The binder covered a surface made mostly of loops on a surface antigen from Thermomonosporaceae, where aromatic rings lie among polar and charged side chains. All structures and binding effects described here came from computation, not experiment.

Target: MHRMIATAVVVSASAALFPAAPATAAASAPKAAPKAAPSVVAAPEVTSAACKKPCNRKIVNDYPYKTSSWHKTDPWNFYRRECVSFAAWRIRQRLGVKFHNHFRGVQWGNAKNWDNAARRARVKVNRTPKVGAIAQWNAGKFGHVAYVARVNRSTVVVEEYNKGGTHRYGTRTIKRSSVQNYIHFF

Starting binder, a 66-residue minibinder: QMTMREIMMQFNQSFYKELDKRGIDKFDKKIYQKMAKKAAKKLSKKQRKEFYAEAEEMMEAYLEEQ

In silico complex, binder last:
């Protein structure tokens, strides 16, 4: 359970609620993966509004807030131009899942929490990449997430935002074994 | 002093928790607007204008998905 308790504060204003920190800033590729809890559950369904298979592999910066201030939240309640905001957009736009920062009653928060949040939300987490999965790392203060656009024999191509604190779109070809977790929303 | 993005983050988190409490799993515009009006009363006039602009942007992003 992360910090953002939503219950009371509607409103307020100011309160000392929680640190806002859902964003990721810079992340390094992690090295050792922590052991995941027992496996689990089915990913949500991909809707027909999602991009079809070739589009799911397309490498393009079509993120709608790419020129927006990163001092604003996005509509699904992550900070703009952070890795989690981009990942959420890919999950919604390409997989058709109505994902947001409290999906299935779980606080997703910083990228380093996404493996635990996925398990609590009964979203499948494993070490097997697929196009459309979210690559996730726990290393660094906030962790990191990226969208898997391609899977090769020993590597994956990922799309991401804010790698290294840049607040910008990027792609990398990396060893598939260097990813701590793959999260499957479909 | 909270920034606007922190205000929005906390407000939207409260909104999602309220939906969860009510067993609602889709964005509910009426609940969002009602909660936003209550939240805005505690903001300065300048913050209130910014807050409503961002809240409207969020609602519009969800309109097409409902």
């Amino acid at each position: 359970m992360h910090r953002m308790i939503a219950t009371a504060v509607v409103v307020s204003a100011s309160a000392a609620l929680f640190p806002a920190a859902p964003a990721t800033a810079a992340a390094s590729a992690p090295k050792a993966a922590p052991k995941a809890a027992p496996s689990v559950v089915a990913a949500p369904e991909v809707t027909s509004a999602a991009c079809k298979k070739p589009c799911n592999r397309k490498i393009v910066n079509d993120y709608p807030y790419k020129t927006s201030s990163w001092h604003k939240t996005d509509p699904w309640n992550f900070y703009r131009r952070e890795c989690v905001s981009f990942a959420a957009w890919r999950i919604r736009q390409r997989l058709g899942v109505k994902f947001h920062n409290h999906f299935r009653g779980v606080q997703w928060g910083n990228a380093k929490n996404w493996d635990n949040a996925a398990r609590r939300a009964r979203v499948k987490v494993n070490r097997t990449p697929k196009v459309g999965a979210i690559a996730q790392w726990n290393a660094g203060k906030f962790g990191h997430v990226a969208y898997v656009a391609r899977v090769n024999r020993s590597t994956v191509v990922v799309e991401e935002y804010n790698k290294g604190g840049t607040h910008r779109y990027g792609t990398r070809t990396i060893k598939r074994s260097s990813v701590q977790n793959y999260i499957h929303f479909f | 002093q909270m920034t606007m993005r922190e205000i929005m983050m906390q407000f939207n988190q409260s909104f999602y928790k309220e939906l969860d409490k009510r067993g609602i799993d889709k964005f509910d515009k009426k609940i969002y607007q009602k909660m936003a009006k209550k939240a805005a009363k505690k903001l300065s006039k300048k913050q209130r204008k910014e807050f409503y602009a961002e809240a409207e942007e969020m609602m519009e992003a969800y309109l097409e998905e409902q």

The binder's first helix ran along target W70–Y79 and reached H100 and H102, while its third helix met target K72, P75, R80 and R92. Each mutant was built on, and compared with, the best design up to that point, called the working design.

## Mutant 1: Y16E + E54T

Once Y16E + E54T was made, the binder was predicted to grip the target far more loosely than the working design. Binder Y16 had rested against target H100 and H102, and binder E54 against target K72. The mutant had no reliable placement, and neither substitution could be blamed alone.

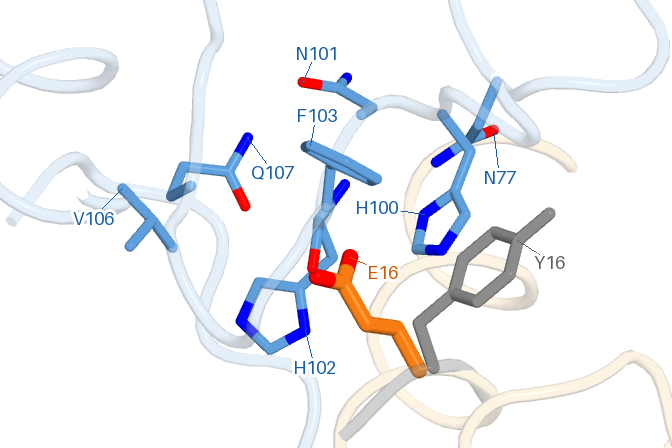
Y16E overlaid on the earlier pose near target H100 and H102, with the old side chain gray, the new one orange and target residues blue. Only one of the repeated predictions is pictured each time, with dashes for its possible hydrogen bonds; the text goes by what most predictions agree on, which may be fewer bonds.

## Mutant 2: Q13S

In predicted binding, Q13S made the binder far superior to the working design. In the first helix, glutamine had hydrogen-bonded to target Q107. Serine instead bonded to target N77 and H102, and the binder shifted, perhaps because the shorter side chain let the helix settle against those loops. Q13S was carried forward.

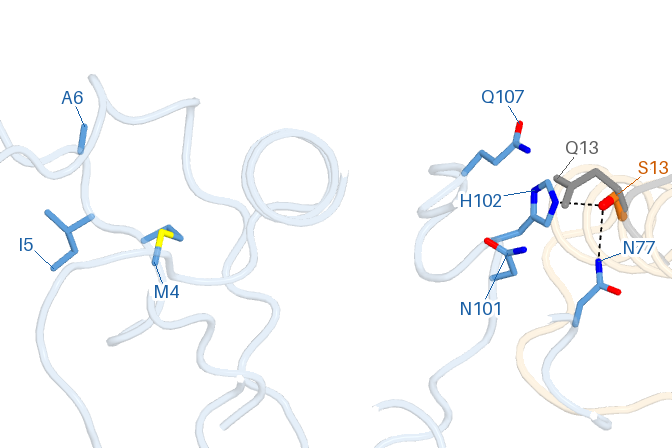
Q13S with target N77, H102 and Q107.

## Mutant 3: S13H + E57Q

With S13H + E57Q, the modelled complex was much less stable, and its arrangement was uncertain. Histidine may have crowded the space serine occupied between target N77 and H102. Glutamine lacked the charge behind binder E57's salt bridges to target K72 and R80. Either could have been responsible.

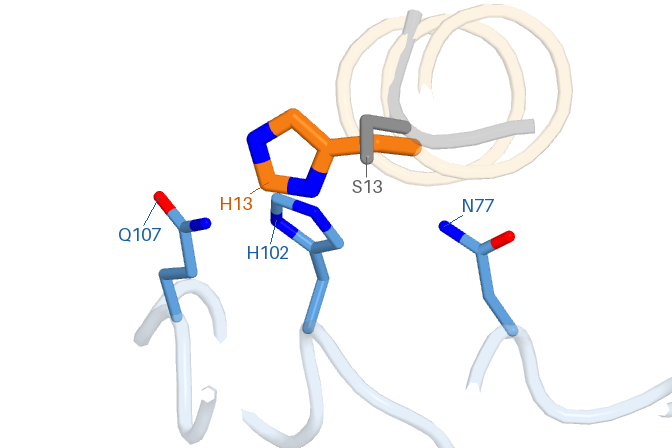
S13H overlaid on the earlier pose, with target N77, H102 and Q107.

## Mutant 4: M9F + Y16A

The computed affinity of M9F + Y16A was far below the working design's. Binder M9 had nestled among target T73, N77, F78 and Y79, while binder Y16 lay against the target's histidines and now also hydrogen-bonded to the backbone of target P75. With both replaced, no dependable binding mode emerged.

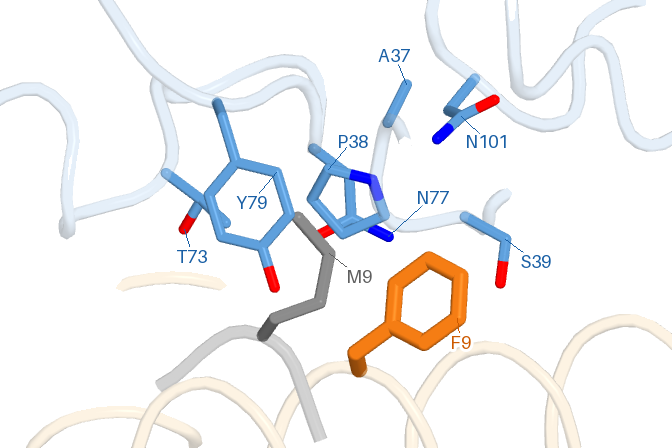
M9F with target T73, N77 and Y79.

## Mutant 5: M9F

Versus the working design, M9F alone was predicted to bind far worse, again without a trustworthy pose. A rigid phenyl ring may not fit where flexible methionine had followed the target loop. This substitution was enough to account for the previous result.

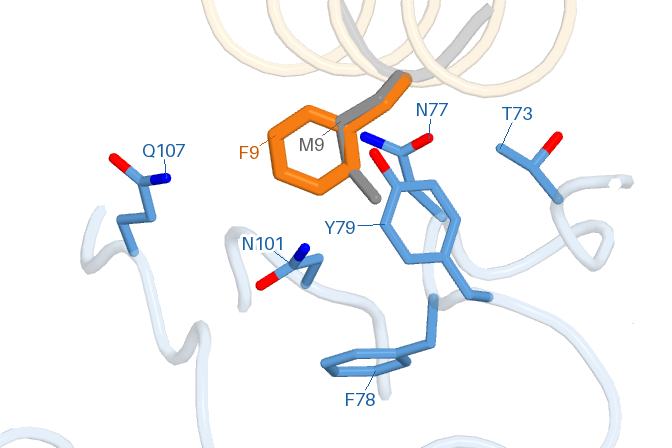
M9F overlaid on the earlier pose, with target T73, N77, F78 and Y79.

## Mutant 6: Y16V

Relative to the working design, Y16V strongly disfavored complex formation in the prediction, leaving the binder's position unresolved. Valine is hydrophobic but short, so it probably could not replace the broad face that tyrosine offered target H100 and H102. It also had no hydroxyl for target P75.

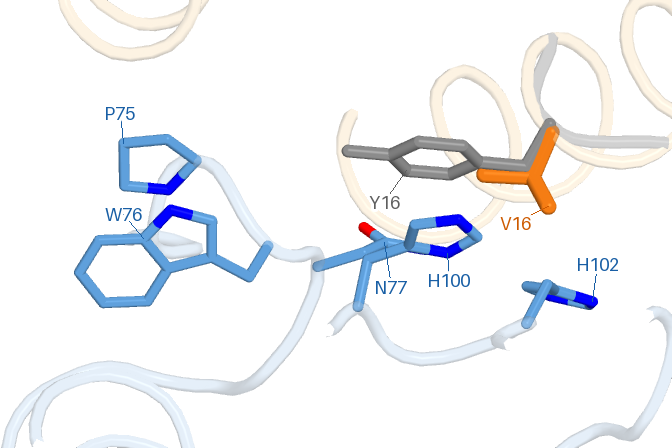
Y16V overlaid on the earlier pose, with target P75, H100 and H102.

## Mutant 7: E54F

Once E54F was made, the expected grip was much looser, and the binder could not be placed with confidence. This third-helix glutamate had lain against target K72. An acid plausibly suits that lysine better than a bulky ring, though so modest a contact did not fully explain the size of the loss.

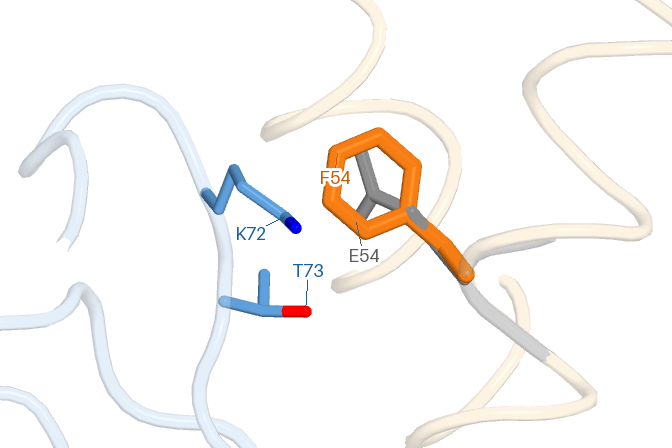
E54F overlaid on the earlier pose, with target K72 and T73.

## Mutant 8: D20Y

For binding the target, D20Y was predicted to be superior to the working design. Aspartate, late in the first helix, had only grazed target G105. Tyrosine lay against both R104 and G105, and with a shift in pose, binder Y16 gained contact with target N77. The ring probably helped by covering surface that aspartate could not reach. D20Y joined Q13S in the working design.

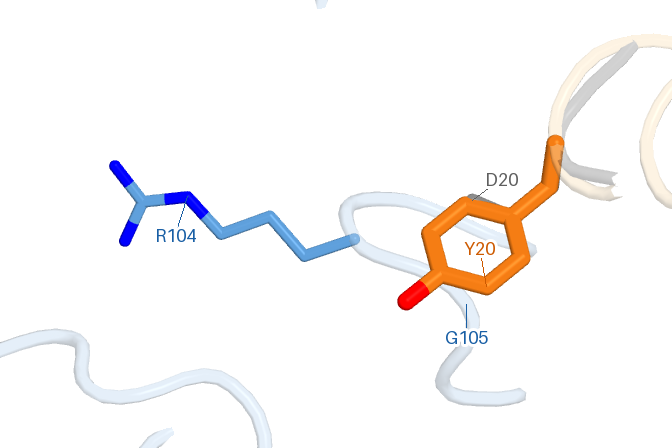
D20Y with target R104 and G105, the old binder overlaid on the new pose.

## Mutant 9: M9E + E64I

After the binder acquired M9E + E64I, the modelled complex was about as stable as before. In a shifted pose, binder E9 kept the backbone hydrogen bond to target N77 and the contact with Y79, giving up close contact with T73, N77 and F78 while gaining A8. Binder E64 had merely brushed target V46, and isoleucine found no lasting partner. Neither substitution was kept.

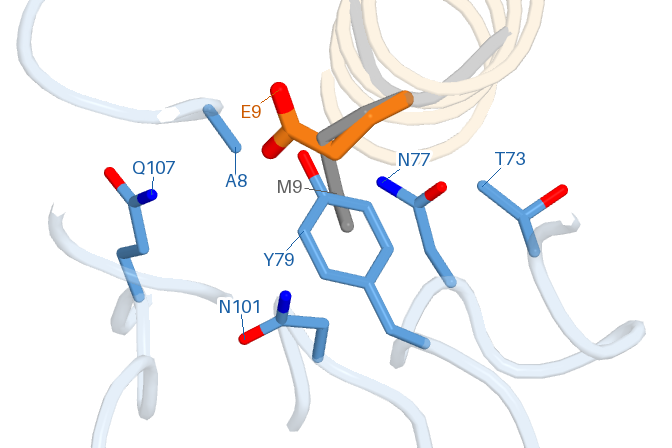
M9E with target A8, N77 and Y79, the old binder overlaid on the new pose.

## Mutant 10: M9H

The predicted affinity of M9H roughly matched the working design's. Histidine retained the backbone bond to target N77 and touched N77 and Y79, but no longer T73 or F78. The binder moved, and its Y62 lost a hydrogen bond to the backbone of target P75. Position 9 apparently tolerated a smaller, more polar ring than phenylalanine's. Methionine stayed.

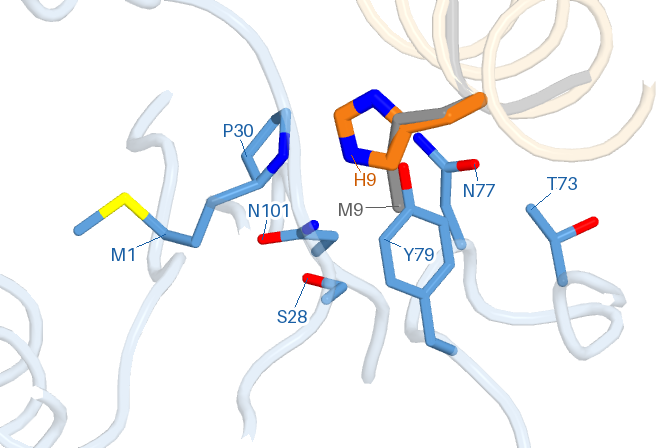
M9H with target T73, N77 and Y79, the old binder overlaid on the new pose.

## Mutant 11: R5L + M9L

Versus the working design, R5L + M9L bound far worse in the model. Binder R5, early in the first helix, had hydrogen-bonded to the backbone of target W70 and stretched along H71, K72 and Y79. The binder now sat differently, with L5 only skimming Y79 and L9 making no sustained contact. The two effects could not be separated.

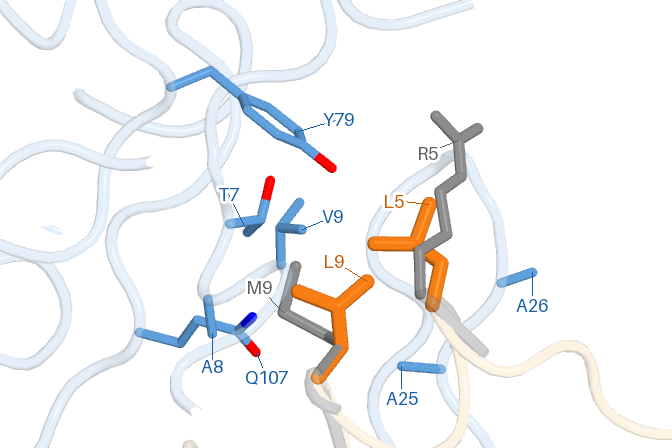
R5L + M9L with target T7, A8, V9 and Y79, the old binder overlaid on the new pose.

## Mutant 12: R5I

Relative to the working design, R5I was computed to disfavor complex formation. Isoleucine touched target H71, K72, T73 and Y79, but its side chain could not bond to W70. As the pose shifted, binder M9 lost target F78 and binder Y16 lost target N77. Nonpolar contact seemingly could not replace arginine's hydrogen bond.

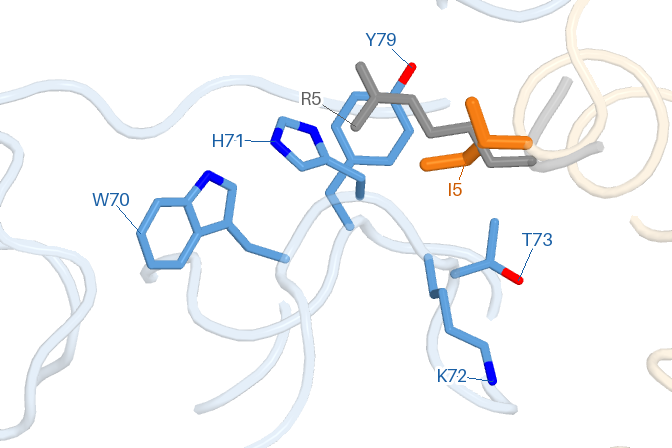
R5I with target W70, H71, K72, T73 and Y79.

## Mutant 13: R5K + D25E

With R5K + D25E in place, the predicted grip was looser than the working design's. In a shifted pose, lysine kept target H71 and Y79 but lost K72 and the W70 bond. Binder position 25, in a loop, hardly reached target K98 before or after. Positive charge alone was probably insufficient at position 5, although D25E may have contributed.

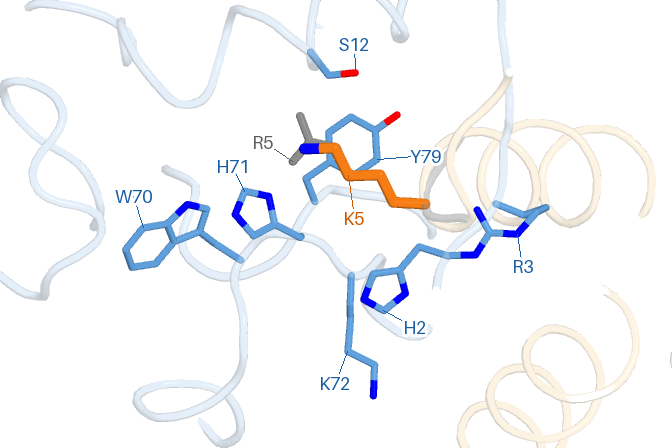
R5K with target W70, H71, K72 and Y79, the old binder overlaid on the new pose.

## Mutant 14: R5Y + Y16V

In expected binding, R5Y + Y16V made the binder far inferior to the working design, with no credible pose. It removed both the arginine that bonded to target W70 and the ring beside target N77, H100 and H102. Y16V had already been very costly alone, so little could be learned about tyrosine at position 5.

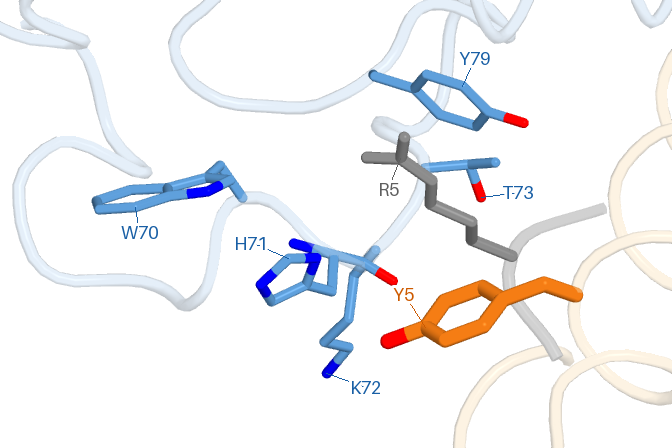
R5Y overlaid on the earlier pose, with target W70, H71, K72 and Y79.

## Mutant 15: M8L

With M8L, the computed complex was much less stable. Methionine and leucine alike made only glancing contact with target T73 and N77, which did not explain the result. The binder did shift, however: its S13 lost target H102, and its Y62 lost the bond to target P75 while gaining contact with W76. Branching at position 8 may have disturbed how the first helix sat.

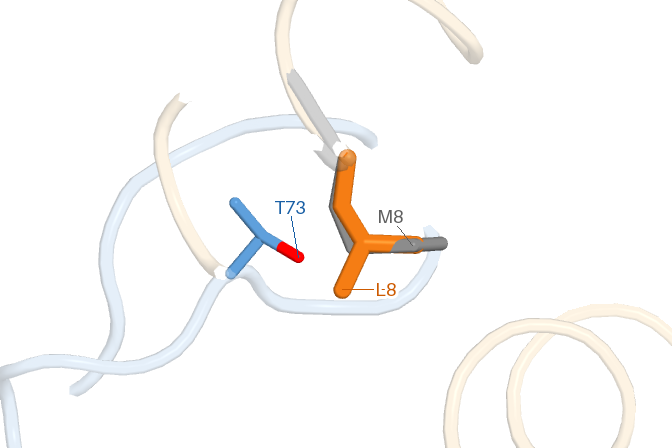
M8L with target T73, the old binder overlaid on the new pose.

## Mutant 16: Y16F + A61F

The modelled affinity of Y16F + A61F was higher than the working design's. Binder F16 gave up the hydrogen bond to target P75 but stayed against N77, H100 and H102, suggesting that the ring mattered more than the hydroxyl. In the third helix, F61 extended alanine's contact with target P75 to W76, a natural partner for an aromatic group. The pose shifted, and binder M9 lost target T73. Neither substitution was tested alone, and both were carried forward.

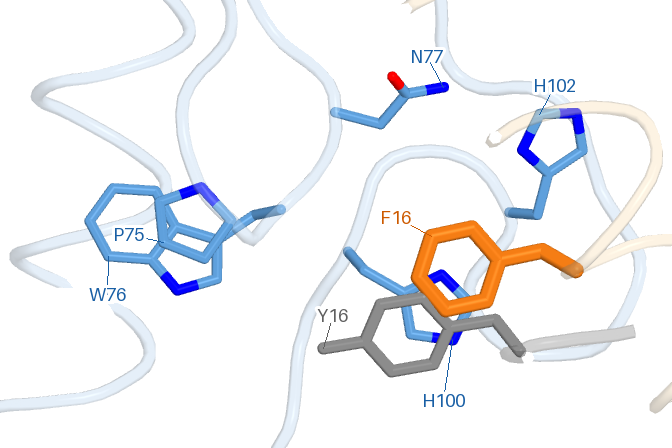
Y16F with target P75, N77, H100 and H102.

## Mutant 17: M9I + Y62F

Versus the working design, M9I + Y62F was predicted to bind worse, and it adopted another pose. Isoleucine kept target N77, F78 and Y79 and picked up T73, but lost A6 and V11, which methionine now reached. Binder F62 still touched target P75 but lost tyrosine's hydrogen bond there. Either change might explain the decline.

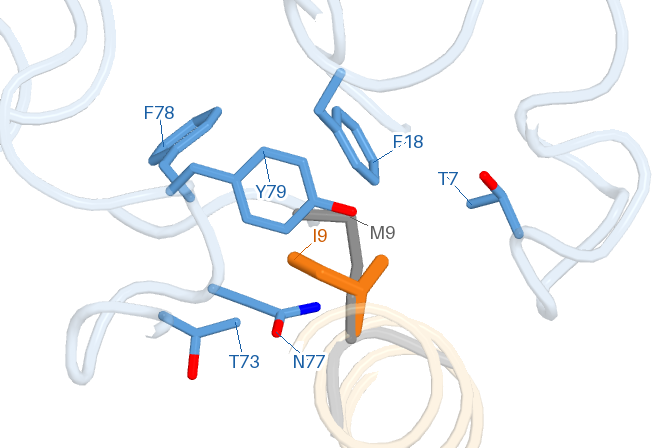
M9I with target T73, N77, F78 and Y79, the old binder overlaid on the new pose.

## What the target wanted

The best design was mutant 16, carrying Q13S + Y16F + D20Y + A61F. It was predicted to bind far better than the starting binder, with a confidently modelled interface.

Final binder: QMTMREIMMQFNSSFFKELYKRGIDKFDKKIYQKMAKKAAKKLSKKQRKEFYAEAEEMMEFYLEEQ

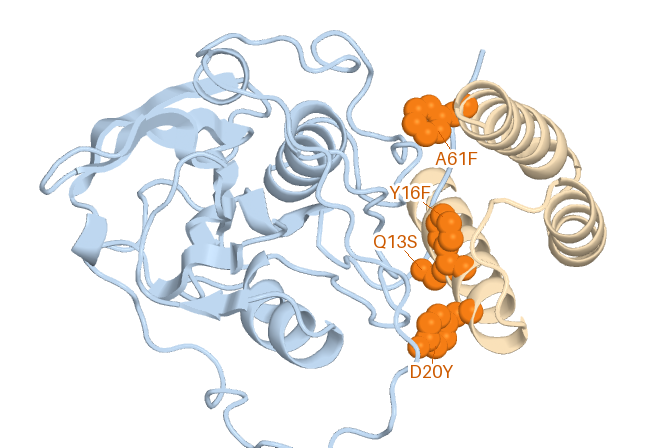
The final complex, with the target pale blue, the binder pale orange and side chains that differ from the start as orange spheres.

On the binder's first helix, the predictions favored arginine at 5 for the backbone of target W70, and a small hydrogen-bonding serine at 13 for target N77. They also favored aromatic rings at 16, against target H100 and H102, and at 20, over target R104 and G105. Methionine suited position 9, though histidine did about as well.

On the third helix, the favored design placed M58, F61 and Y62 around target P75, with F61 reaching W76. Binder E54, E57 and E65 faced target K72, R80 and R92, respectively. Of these third-helix positions, only 54 was varied alone.

The predictions argued against isoleucine at 5, leucine at 8, phenylalanine at 9 or 54, and removing the ring at 16.